# A nanobody against a CdiI immunity protein domain

The surface this nanobody covers on its target, a CdiI immunity protein domain-containing protein from *Melghirimyces algeriensis*, has two parts. A helical region mixes aromatic and aliphatic side chains with acidic ones. Beside it, strands and loops present more aromatics, along with leucine, glutamine and arginine.

Target sequence: MTYIMAFYLKCGDVLLGTLYPDDTDFPWIYCQFEPTEHFEEVKPLFDQVCKLTEKDYEDAPDDWETAGRLLDEIHAKCQLIDDHGHQALIGQISGNEASLRLYT

Starting nanobody: EVQLQASGGGLVQAGGSLRLSCAASRSSLSLFYMGWYRQAPGKQRELVASIIGADYLYYPDSVKGRFAISRDNAENTVYLQMNSLKPEDTAVYYCNTEDLKGREFWGQGTQVTVSS

A model of the two together, with the target as the first chain:
């Protein structure tokens, strides 16, 4: 039997959304994303990360550098934590899809 | 294309220290994942340190407290400070990076030999 695990994207004590694992390419986990109303505060940062990484790194390295700095800003403000208190790093969020990376 | 070059290896006596460097051709990769791995003859490659983003660090128990990863964004370089070296630390050391979508890039290795 497979456990269904969820990850919670929080900024301080504020829940921004829930990630439901859907597919895995270790150490990356790809998820369905269910935002709360509070996600709107950070949505522009995530949208810009997605736009800046539309082209492969080799074709747009400066855009990827900018996306990396934006993601660092997101990581400084927000945490991603599972049902058992384990942390992970949020990757991209677009629409109702998201990615996360395990620390290992 | 991203190019990684690991350097700083050499021969050192047990208990000594060594500092490895990993220079990247473009600075943008130091803003996400960078890892140090090692491989001894006949063994599988193993992670010994990683840094994600600004300051999220990981070390396995075998090197925790002895190895330290750091980076210098101005020099496009990530370092591995290795202290209290043991003969079992003898290996070829490699650095790698991952982009935001998980694609890996690997550098050439540098040999570290710790004599007893």

Numbering runs sequentially along each chain and follows no antibody scheme. Every structure and binding outcome here comes from computation, and nothing has been measured. Each step mutates the best design so far, called the incumbent, within its binding loops: CDR1, CDR2 and CDR3.

## The loops across the helices and strands

Step 1 changes lysine 101 to threonine and arginine 103 to lysine in CDR3. The original lysine lies against the target's Thr53 and Trp64, hydrogen bonding to the Thr53 backbone, while the arginine forms a salt bridge with target Glu58. In prediction, the pair appears highly detrimental to binding, and no reliable complex emerges. Shorter side chains may fail to reach these partners, but neither mutation can be blamed separately.

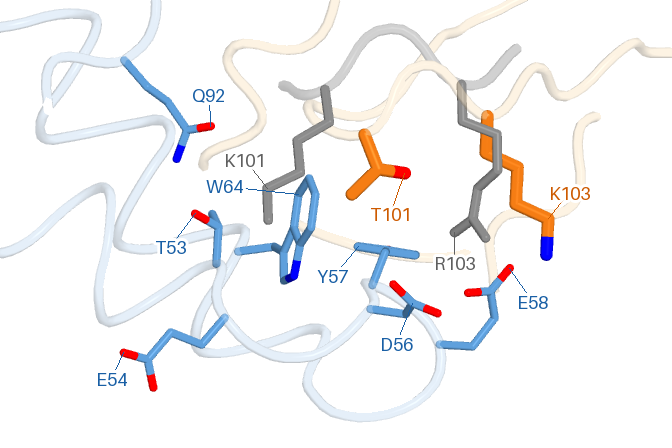
Lysine 101 to threonine and arginine 103 to lysine, overlaid on the earlier pose, with old side chains gray, new ones orange, and target residues including Thr53, Glu58 and Trp64 blue. In every panel, a dashed line is a polar contact in that particular model; the text counts only contacts that most of the models share.

Step 2 changes glycine 53 to lysine in CDR2 and leucine 100 to asparagine in CDR3. The glycine grazes target Asp72, and the leucine rests on target Trp64 and Ala67. With these mutations, the binder is expected to bind far less tightly. Its placement becomes uncertain. A polar amide may suit the hydrophobic patch poorly, or the lysine may crowd CDR2.

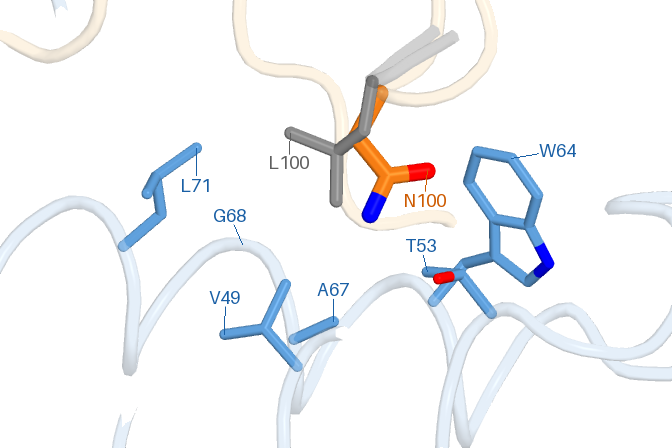
Leucine 100 to asparagine, overlaid on the earlier pose, near target Trp64, Ala67 and Leu71.

Step 3 changes tyrosine 56 to proline, where CDR2 meets the target's Leu89 and Tyr103. Compared with the incumbent, this binder shows a predicted loss of affinity, without a dependable pose. Proline removes the aromatic ring and constrains the backbone, and either could matter.

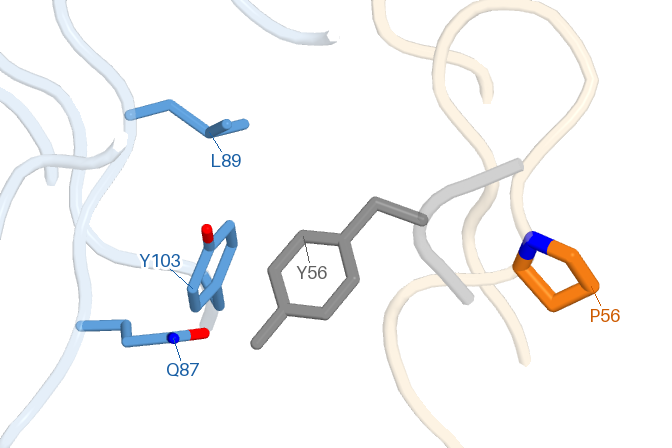
Tyrosine 56 to proline, overlaid on the earlier pose, near target Leu89 and Tyr103.

Step 4 changes leucine 29 to aspartate and tyrosine 33 to arginine. These CDR1 residues touch target Tyr57 and Arg101, respectively. For this variant, we'd expect binding to be much weaker than the incumbent's. No clear binding mode is found. Repulsion between the arginines is plausible, though the aspartate may contribute too.

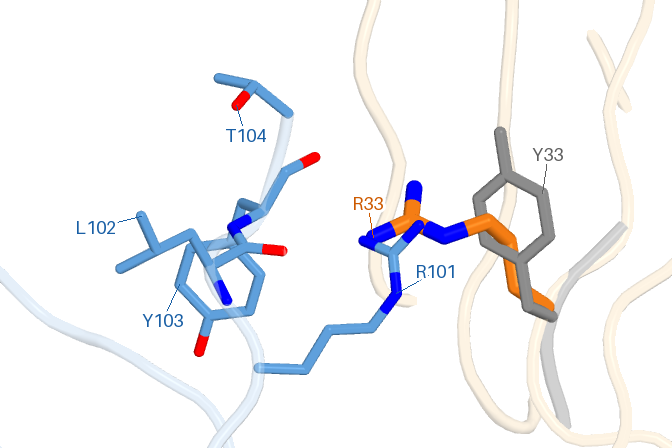
Tyrosine 33 to arginine, overlaid on the earlier pose, near target Arg101 and Tyr103.

## CDR1 and CDR3 on the helical region

Step 5 changes leucine 29 to glycine, removing a side chain that leans on target Tyr57. Against this target, the mutation is predicted to make a better binder, and it enters the incumbent. The glycine only brushes target Trp64, Glu65 and Gly68, so the benefit probably comes from letting CDR1 settle differently.

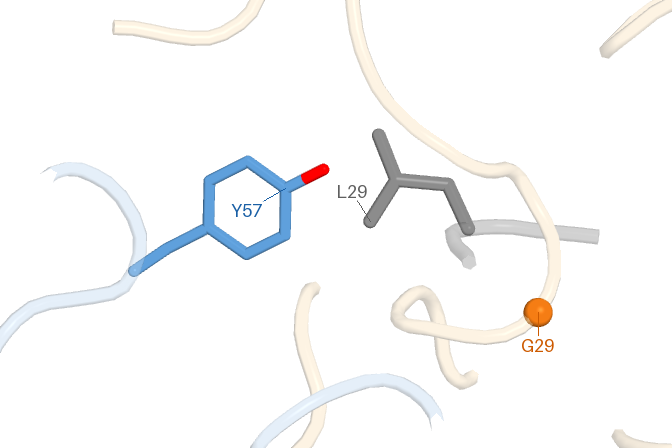
Leucine 29 to glycine, beside target Tyr57.

Step 6 changes serine 30 to leucine and leucine 100 to tyrosine. The serine contacts target Tyr57 and Trp64, and the original leucine contacts target Trp64, Ala67 and Gly68. The pair appears roughly inconsequential for predicted binding and is not kept.

The binder's Leu30 takes over the patch formed by target Trp64, Ala67 and Gly68. Its Tyr100 stretches from target Val49, Trp64 and Leu71 to Gly91 and Gln92, and hydrogen bonds to target Thr53. Broader contact need not bring a net gain.

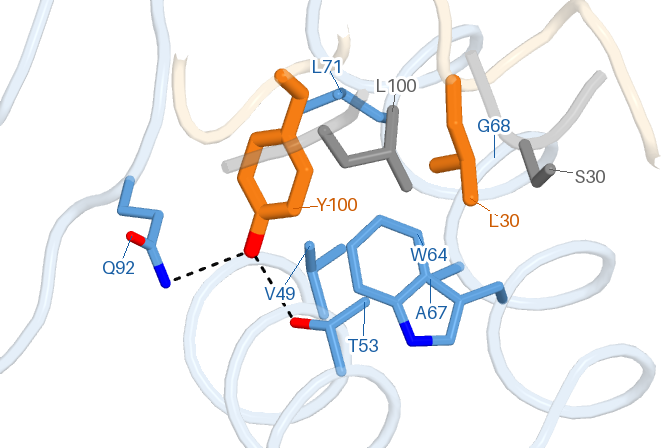
Serine 30 to leucine and leucine 100 to tyrosine, among target Thr53, Trp64, Ala67 and Leu71.

Step 7 changes arginine 26 to phenylalanine, at a CDR1 position lying against target Tyr57. With this mutation, the binder is expected to bind less tightly. The ring still meets that tyrosine, while the binder's Leu100 shifts from target Ala67 toward Leu71 and Gln92. Losing a positive charge near acidic helices may be the cost, although the contacts do not establish this.

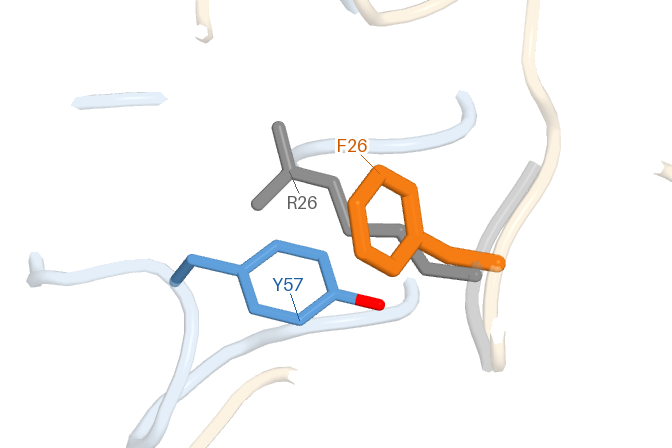
Arginine 26 to phenylalanine beside target Tyr57, with the old binder overlaid on the new pose.

Step 8 changes arginine 103 to leucine. In this incumbent, the arginine only skims target Asp56 and Trp64. The binder carrying leucine shows a large loss of predicted affinity and cannot be placed reliably. Such light contacts do not explain so large an effect, though longer-range attraction to the acidic surface might.

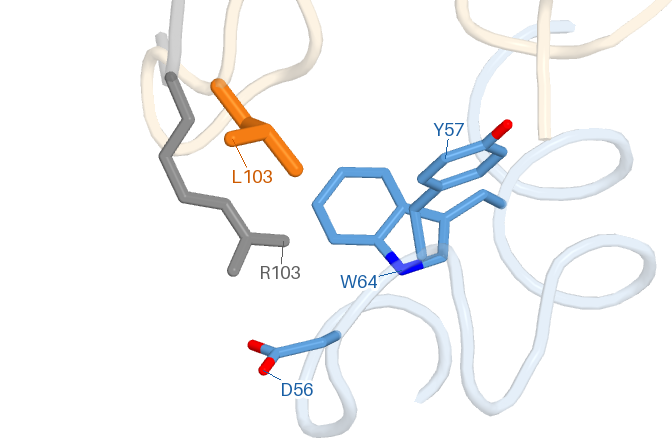
Arginine 103 to leucine, near target Asp56, Tyr57 and Trp64.

Step 9 changes serine 27 to histidine. This CDR1 serine hydrogen bonds to target Glu65 and, through its own backbone, to target Tyr57. For this variant, we'd expect weaker binding than the incumbent's. Histidine still touches the glutamate but makes neither bond, suggesting that the site needs a small, closely positioned hydroxyl.

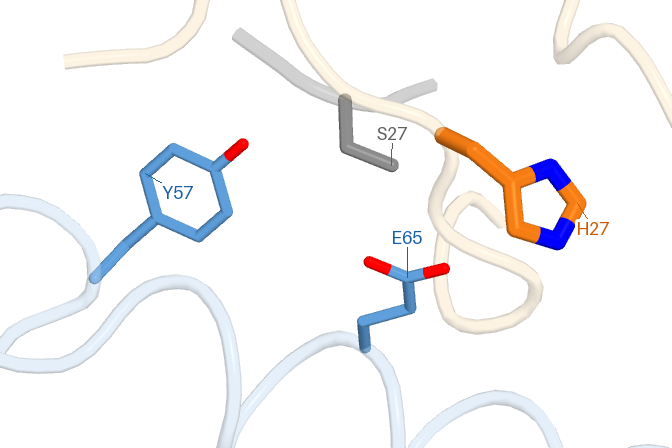
Serine 27 to histidine, with target Tyr57 and Glu65.

Step 10 changes leucine 100 to tyrosine alone, at its contact with target Trp64, Ala67 and Gly68. The mutation makes for a far worse binder in prediction, with no trustworthy pose. Step 6 differs only by having leucine at binder position 30, so that leucine seems to compensate for the tyrosine, perhaps by filling the patch the tyrosine partly vacates.

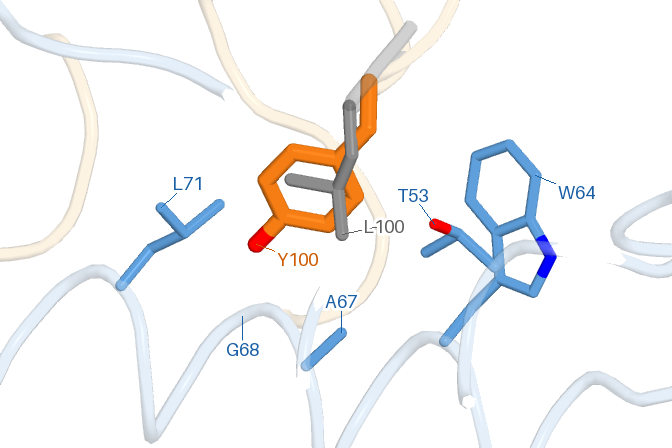
Leucine 100 to tyrosine, among target Thr53, Trp64, Ala67 and Gly68.

## The CDR2 flank and the acidic edge

Step 11 changes isoleucine 52 to leucine and aspartate 55 to arginine in CDR2. The isoleucine sits on target Leu89 and Tyr103, while the aspartate has no persistent partner. Together they appear beneficial to predicted binding, and both join Gly29 in the incumbent.

The leucine keeps the old contacts and adds target Arg101, and the new arginine hydrogen bonds to the backbone of target His75. Meanwhile, the binder's Leu100 leaves target Trp64 and Ala67 for Leu71 and Gly91. Better shape, the charge reversal or both could be responsible.

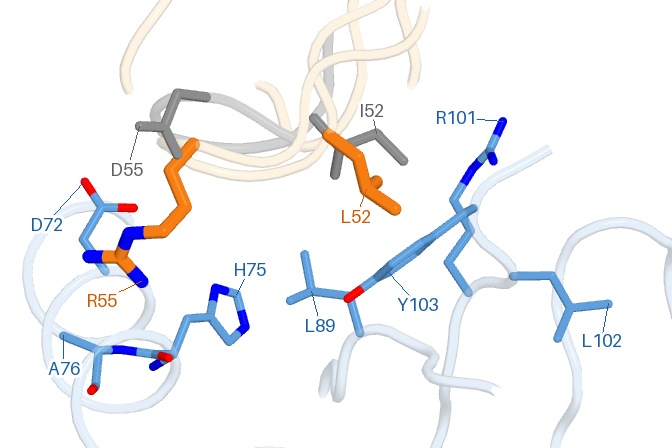
Isoleucine 52 to leucine and aspartate 55 to arginine, with target His75, Leu89, Arg101 and Tyr103.

Step 12 again changes arginine 103 to leucine, now with the arginine salt-bridged to target Asp56. With this mutation, the binder is expected to bind about as tightly, and the incumbent stays. The leucine finds no lasting contact, and the binder's Glu1 loses its backbone hydrogen bond to target Glu58. The contrast with step 8 suggests that the altered CDR2 makes this arginine dispensable, perhaps through better anchoring or added positive charge.

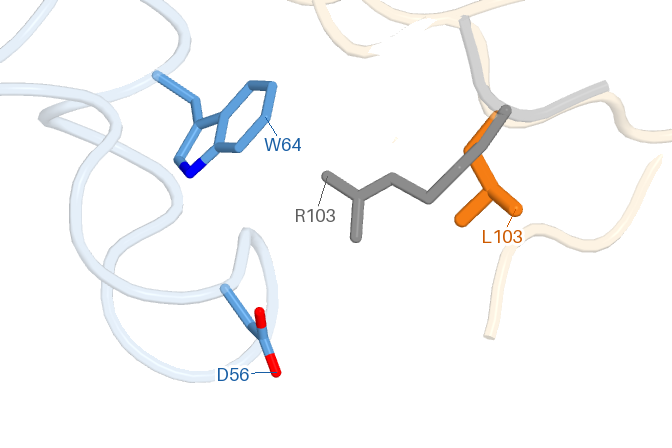
Arginine 103 to leucine, near target Asp56 and Trp64.

Step 13 changes serine 27 to tyrosine, where the serine still hydrogen bonds to target Tyr57 and Glu65. Compared with the incumbent, this binder shows a large loss of computed affinity. The ring touches the glutamate, but both bonds vanish, and the binder's Arg26 parts from target Trp64. As with histidine, bulk probably disrupts a close polar fit.

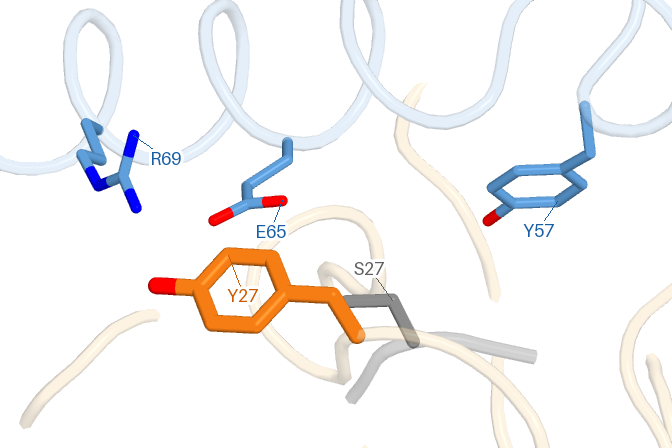
Serine 27 to tyrosine, with target Tyr57, Glu65 and Arg69.

## The central contacts and their rim

Step 14 changes phenylalanine 32 to tyrosine. This CDR1 ring bridges the target's helical Leu71 and His75 and its strand residues Trp28, Leu89, Gly91 and Arg101. For this variant, we'd expect much weaker binding than the incumbent's.

Tyrosine gains hydrogen bonds to target His75 and the backbone of target Ile90, but loses target Gly91 and Arg101. The binder's Leu100 also slips back to target Trp64 and Ala67. Accommodating and desolvating the hydroxyl likely costs more than its bonds repay.

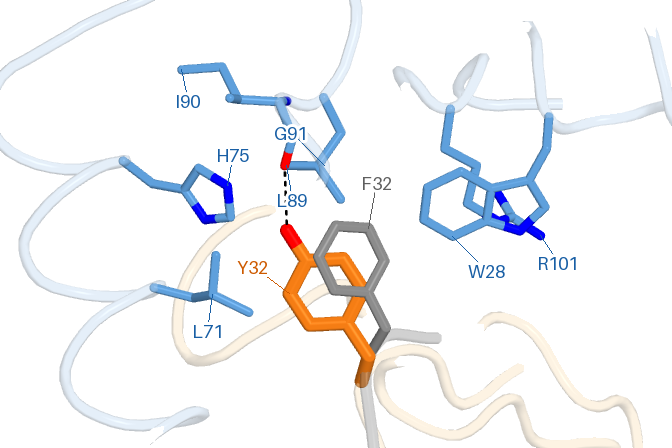
Phenylalanine 32 to tyrosine, among target Trp28, Leu71, His75, Leu89 and Ile90.

Step 15 changes serine 30 to valine, where CDR1 meets target Tyr57 and Trp64. Against this target, valine is predicted to make a worse binder. It holds no stable contact, and the binder's Arg26 loses target Trp64. Since leucine is accommodated here in step 6, albeit in another background, branching next to the backbone may matter more than size.

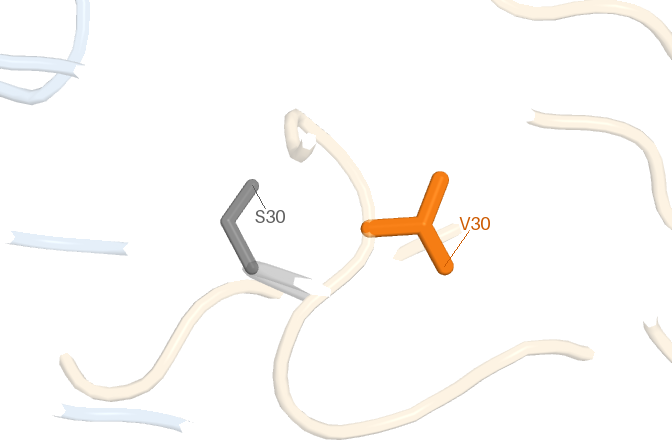
Serine 30 to valine, with the old binder overlaid on the new pose and no target residue near enough to draw.

Step 16 changes tyrosine 56 to histidine, against target Leu89 and Tyr103. The mutation appears to matter little for modelled binding and is not adopted. Histidine keeps both partners. Read alongside the proline in step 3, this suggests that a flat ring on an ordinary backbone is sufficient.

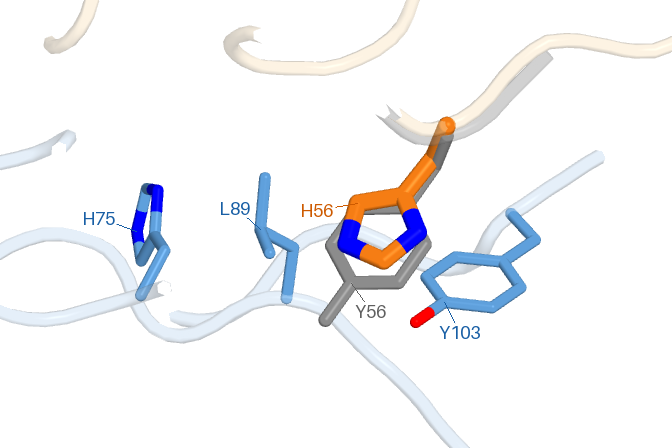
Tyrosine 56 to histidine, with target His75, Leu89 and Tyr103.

Step 17 changes leucine 100 to tryptophan, with the leucine now nestled against target Leu71, Gly91 and Gln92. With tryptophan, the binder is expected to bind far less tightly. The indole keeps target Gln92 but trades the others for Thr53 and Trp64. The binder's Phe32 loses target Gly91, and its Lys101 loses target Gln92, so the larger ring probably displaces its neighbours.

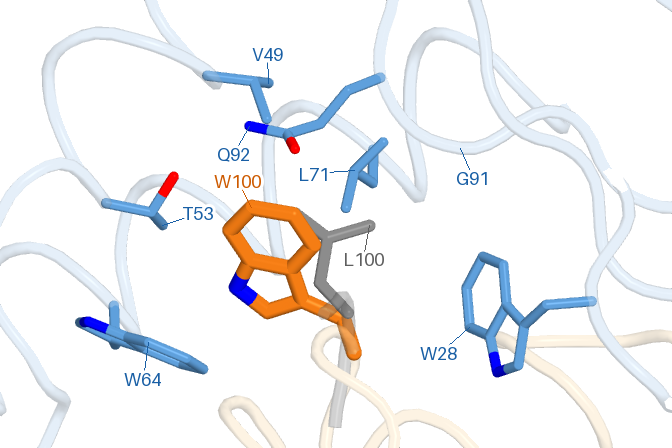
Leucine 100 to tryptophan, among target Thr53, Trp64, Leu71, Gly91 and Gln92.

Step 18 changes serine 28 to leucine, at a CDR1 position with no sustained target contact in the incumbent. This binder shows a predicted gain in affinity and becomes the incumbent. The leucine has no regular partner either, but the binder's Tyr58 now meets target Thr104, and its Lys101 hydrogen bonds to target Thr53. The effect seems indirect, possibly through loop shape.

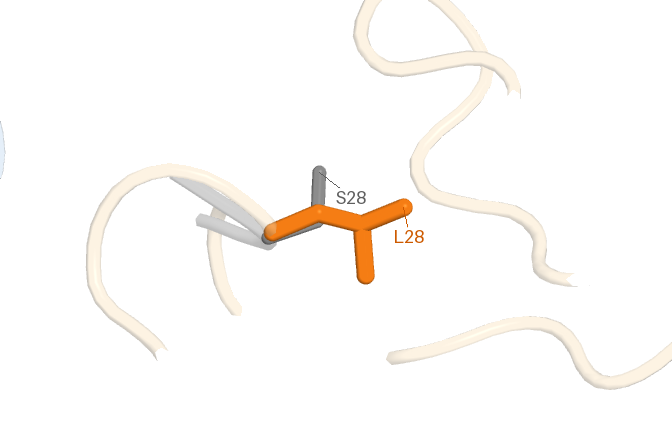
Serine 28 to leucine, with no target residue near enough to draw.

Step 19 changes tyrosine 58 to asparagine, where CDR2 rests on target Thr104. For this variant, we'd expect binding roughly on par with the incumbent's, and tyrosine stays. Asparagine makes only glancing contact with target Tyr103, suggesting that the lost packing contributes little.

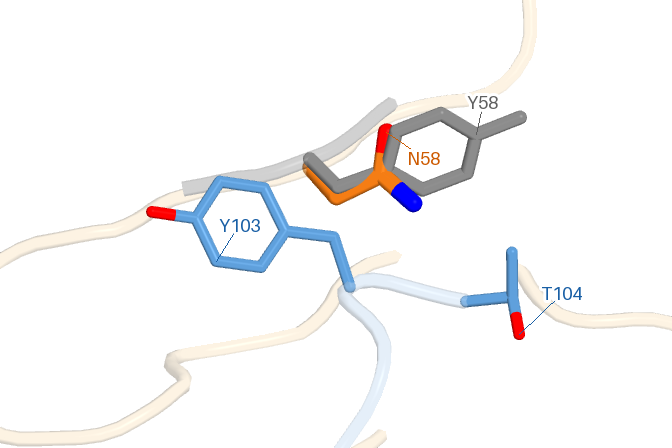
Tyrosine 58 to asparagine, near target Tyr103 and Thr104.

## The interface as a whole

The best design comes from step 18 and carries serine 28 to leucine, leucine 29 to glycine, isoleucine 52 to leucine and aspartate 55 to arginine. It is predicted to bind far better than the starting nanobody, and its interface is modelled with confidence.

Final sequence: EVQLQASGGGLVQAGGSLRLSCAASRSLGSLFYMGWYRQAPGKQRELVASILGARYLYYPDSVKGRFAISRDNAENTVYLQMNSLKPEDTAVYYCNTEDLKGREFWGQGTQVTVSS

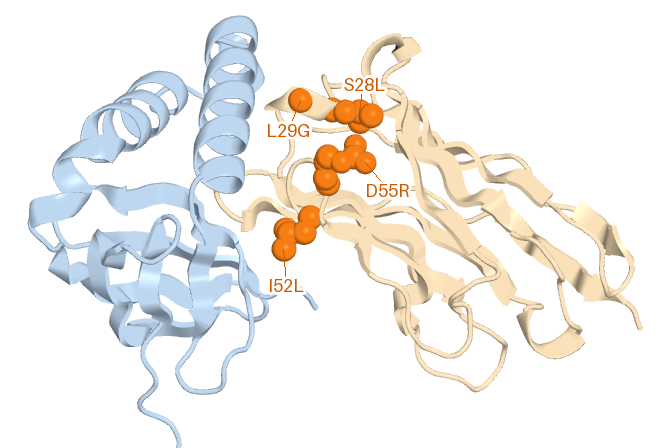
The whole final complex, with the target pale blue, the binder pale orange and side chains that differ from the start as orange spheres.

At the centre, the predictions favor closely fitted nonpolar side chains: the binder's Phe32 between the target's helices and strands, and its Leu100 against target Leu71, Gly91 and Gln92. Nearby, binder Glu98 bonds to target Trp28 and Arg101, binder Tyr33 lies against that arginine, and binder Lys101 bonds to target Thr53 and Gln92, although no step tests these individually.

Along the helices, they favor a binder with Arg26, a hydrogen-bonding Ser27 and small residues at 29 and 30, with Leu28 apparently helping indirectly. In CDR2 they favor Leu52 and Arg55 as a pair, though the arginine's hydrogen bond is not among the final contacts. Binder position 56 accepts tyrosine or histidine, position 58 tolerates asparagine, and Arg103 becomes replaceable once the CDR2 pair is present.

The predictions argue against giving the binder phenylalanine at 26, a ring at 27, valine at 30, a hydroxyl at 32, proline at 56, or a large aromatic at 100 without a compensating mutation. On this surface, they favor preserving the central fit over adding bulk or hydrogen bonds to it.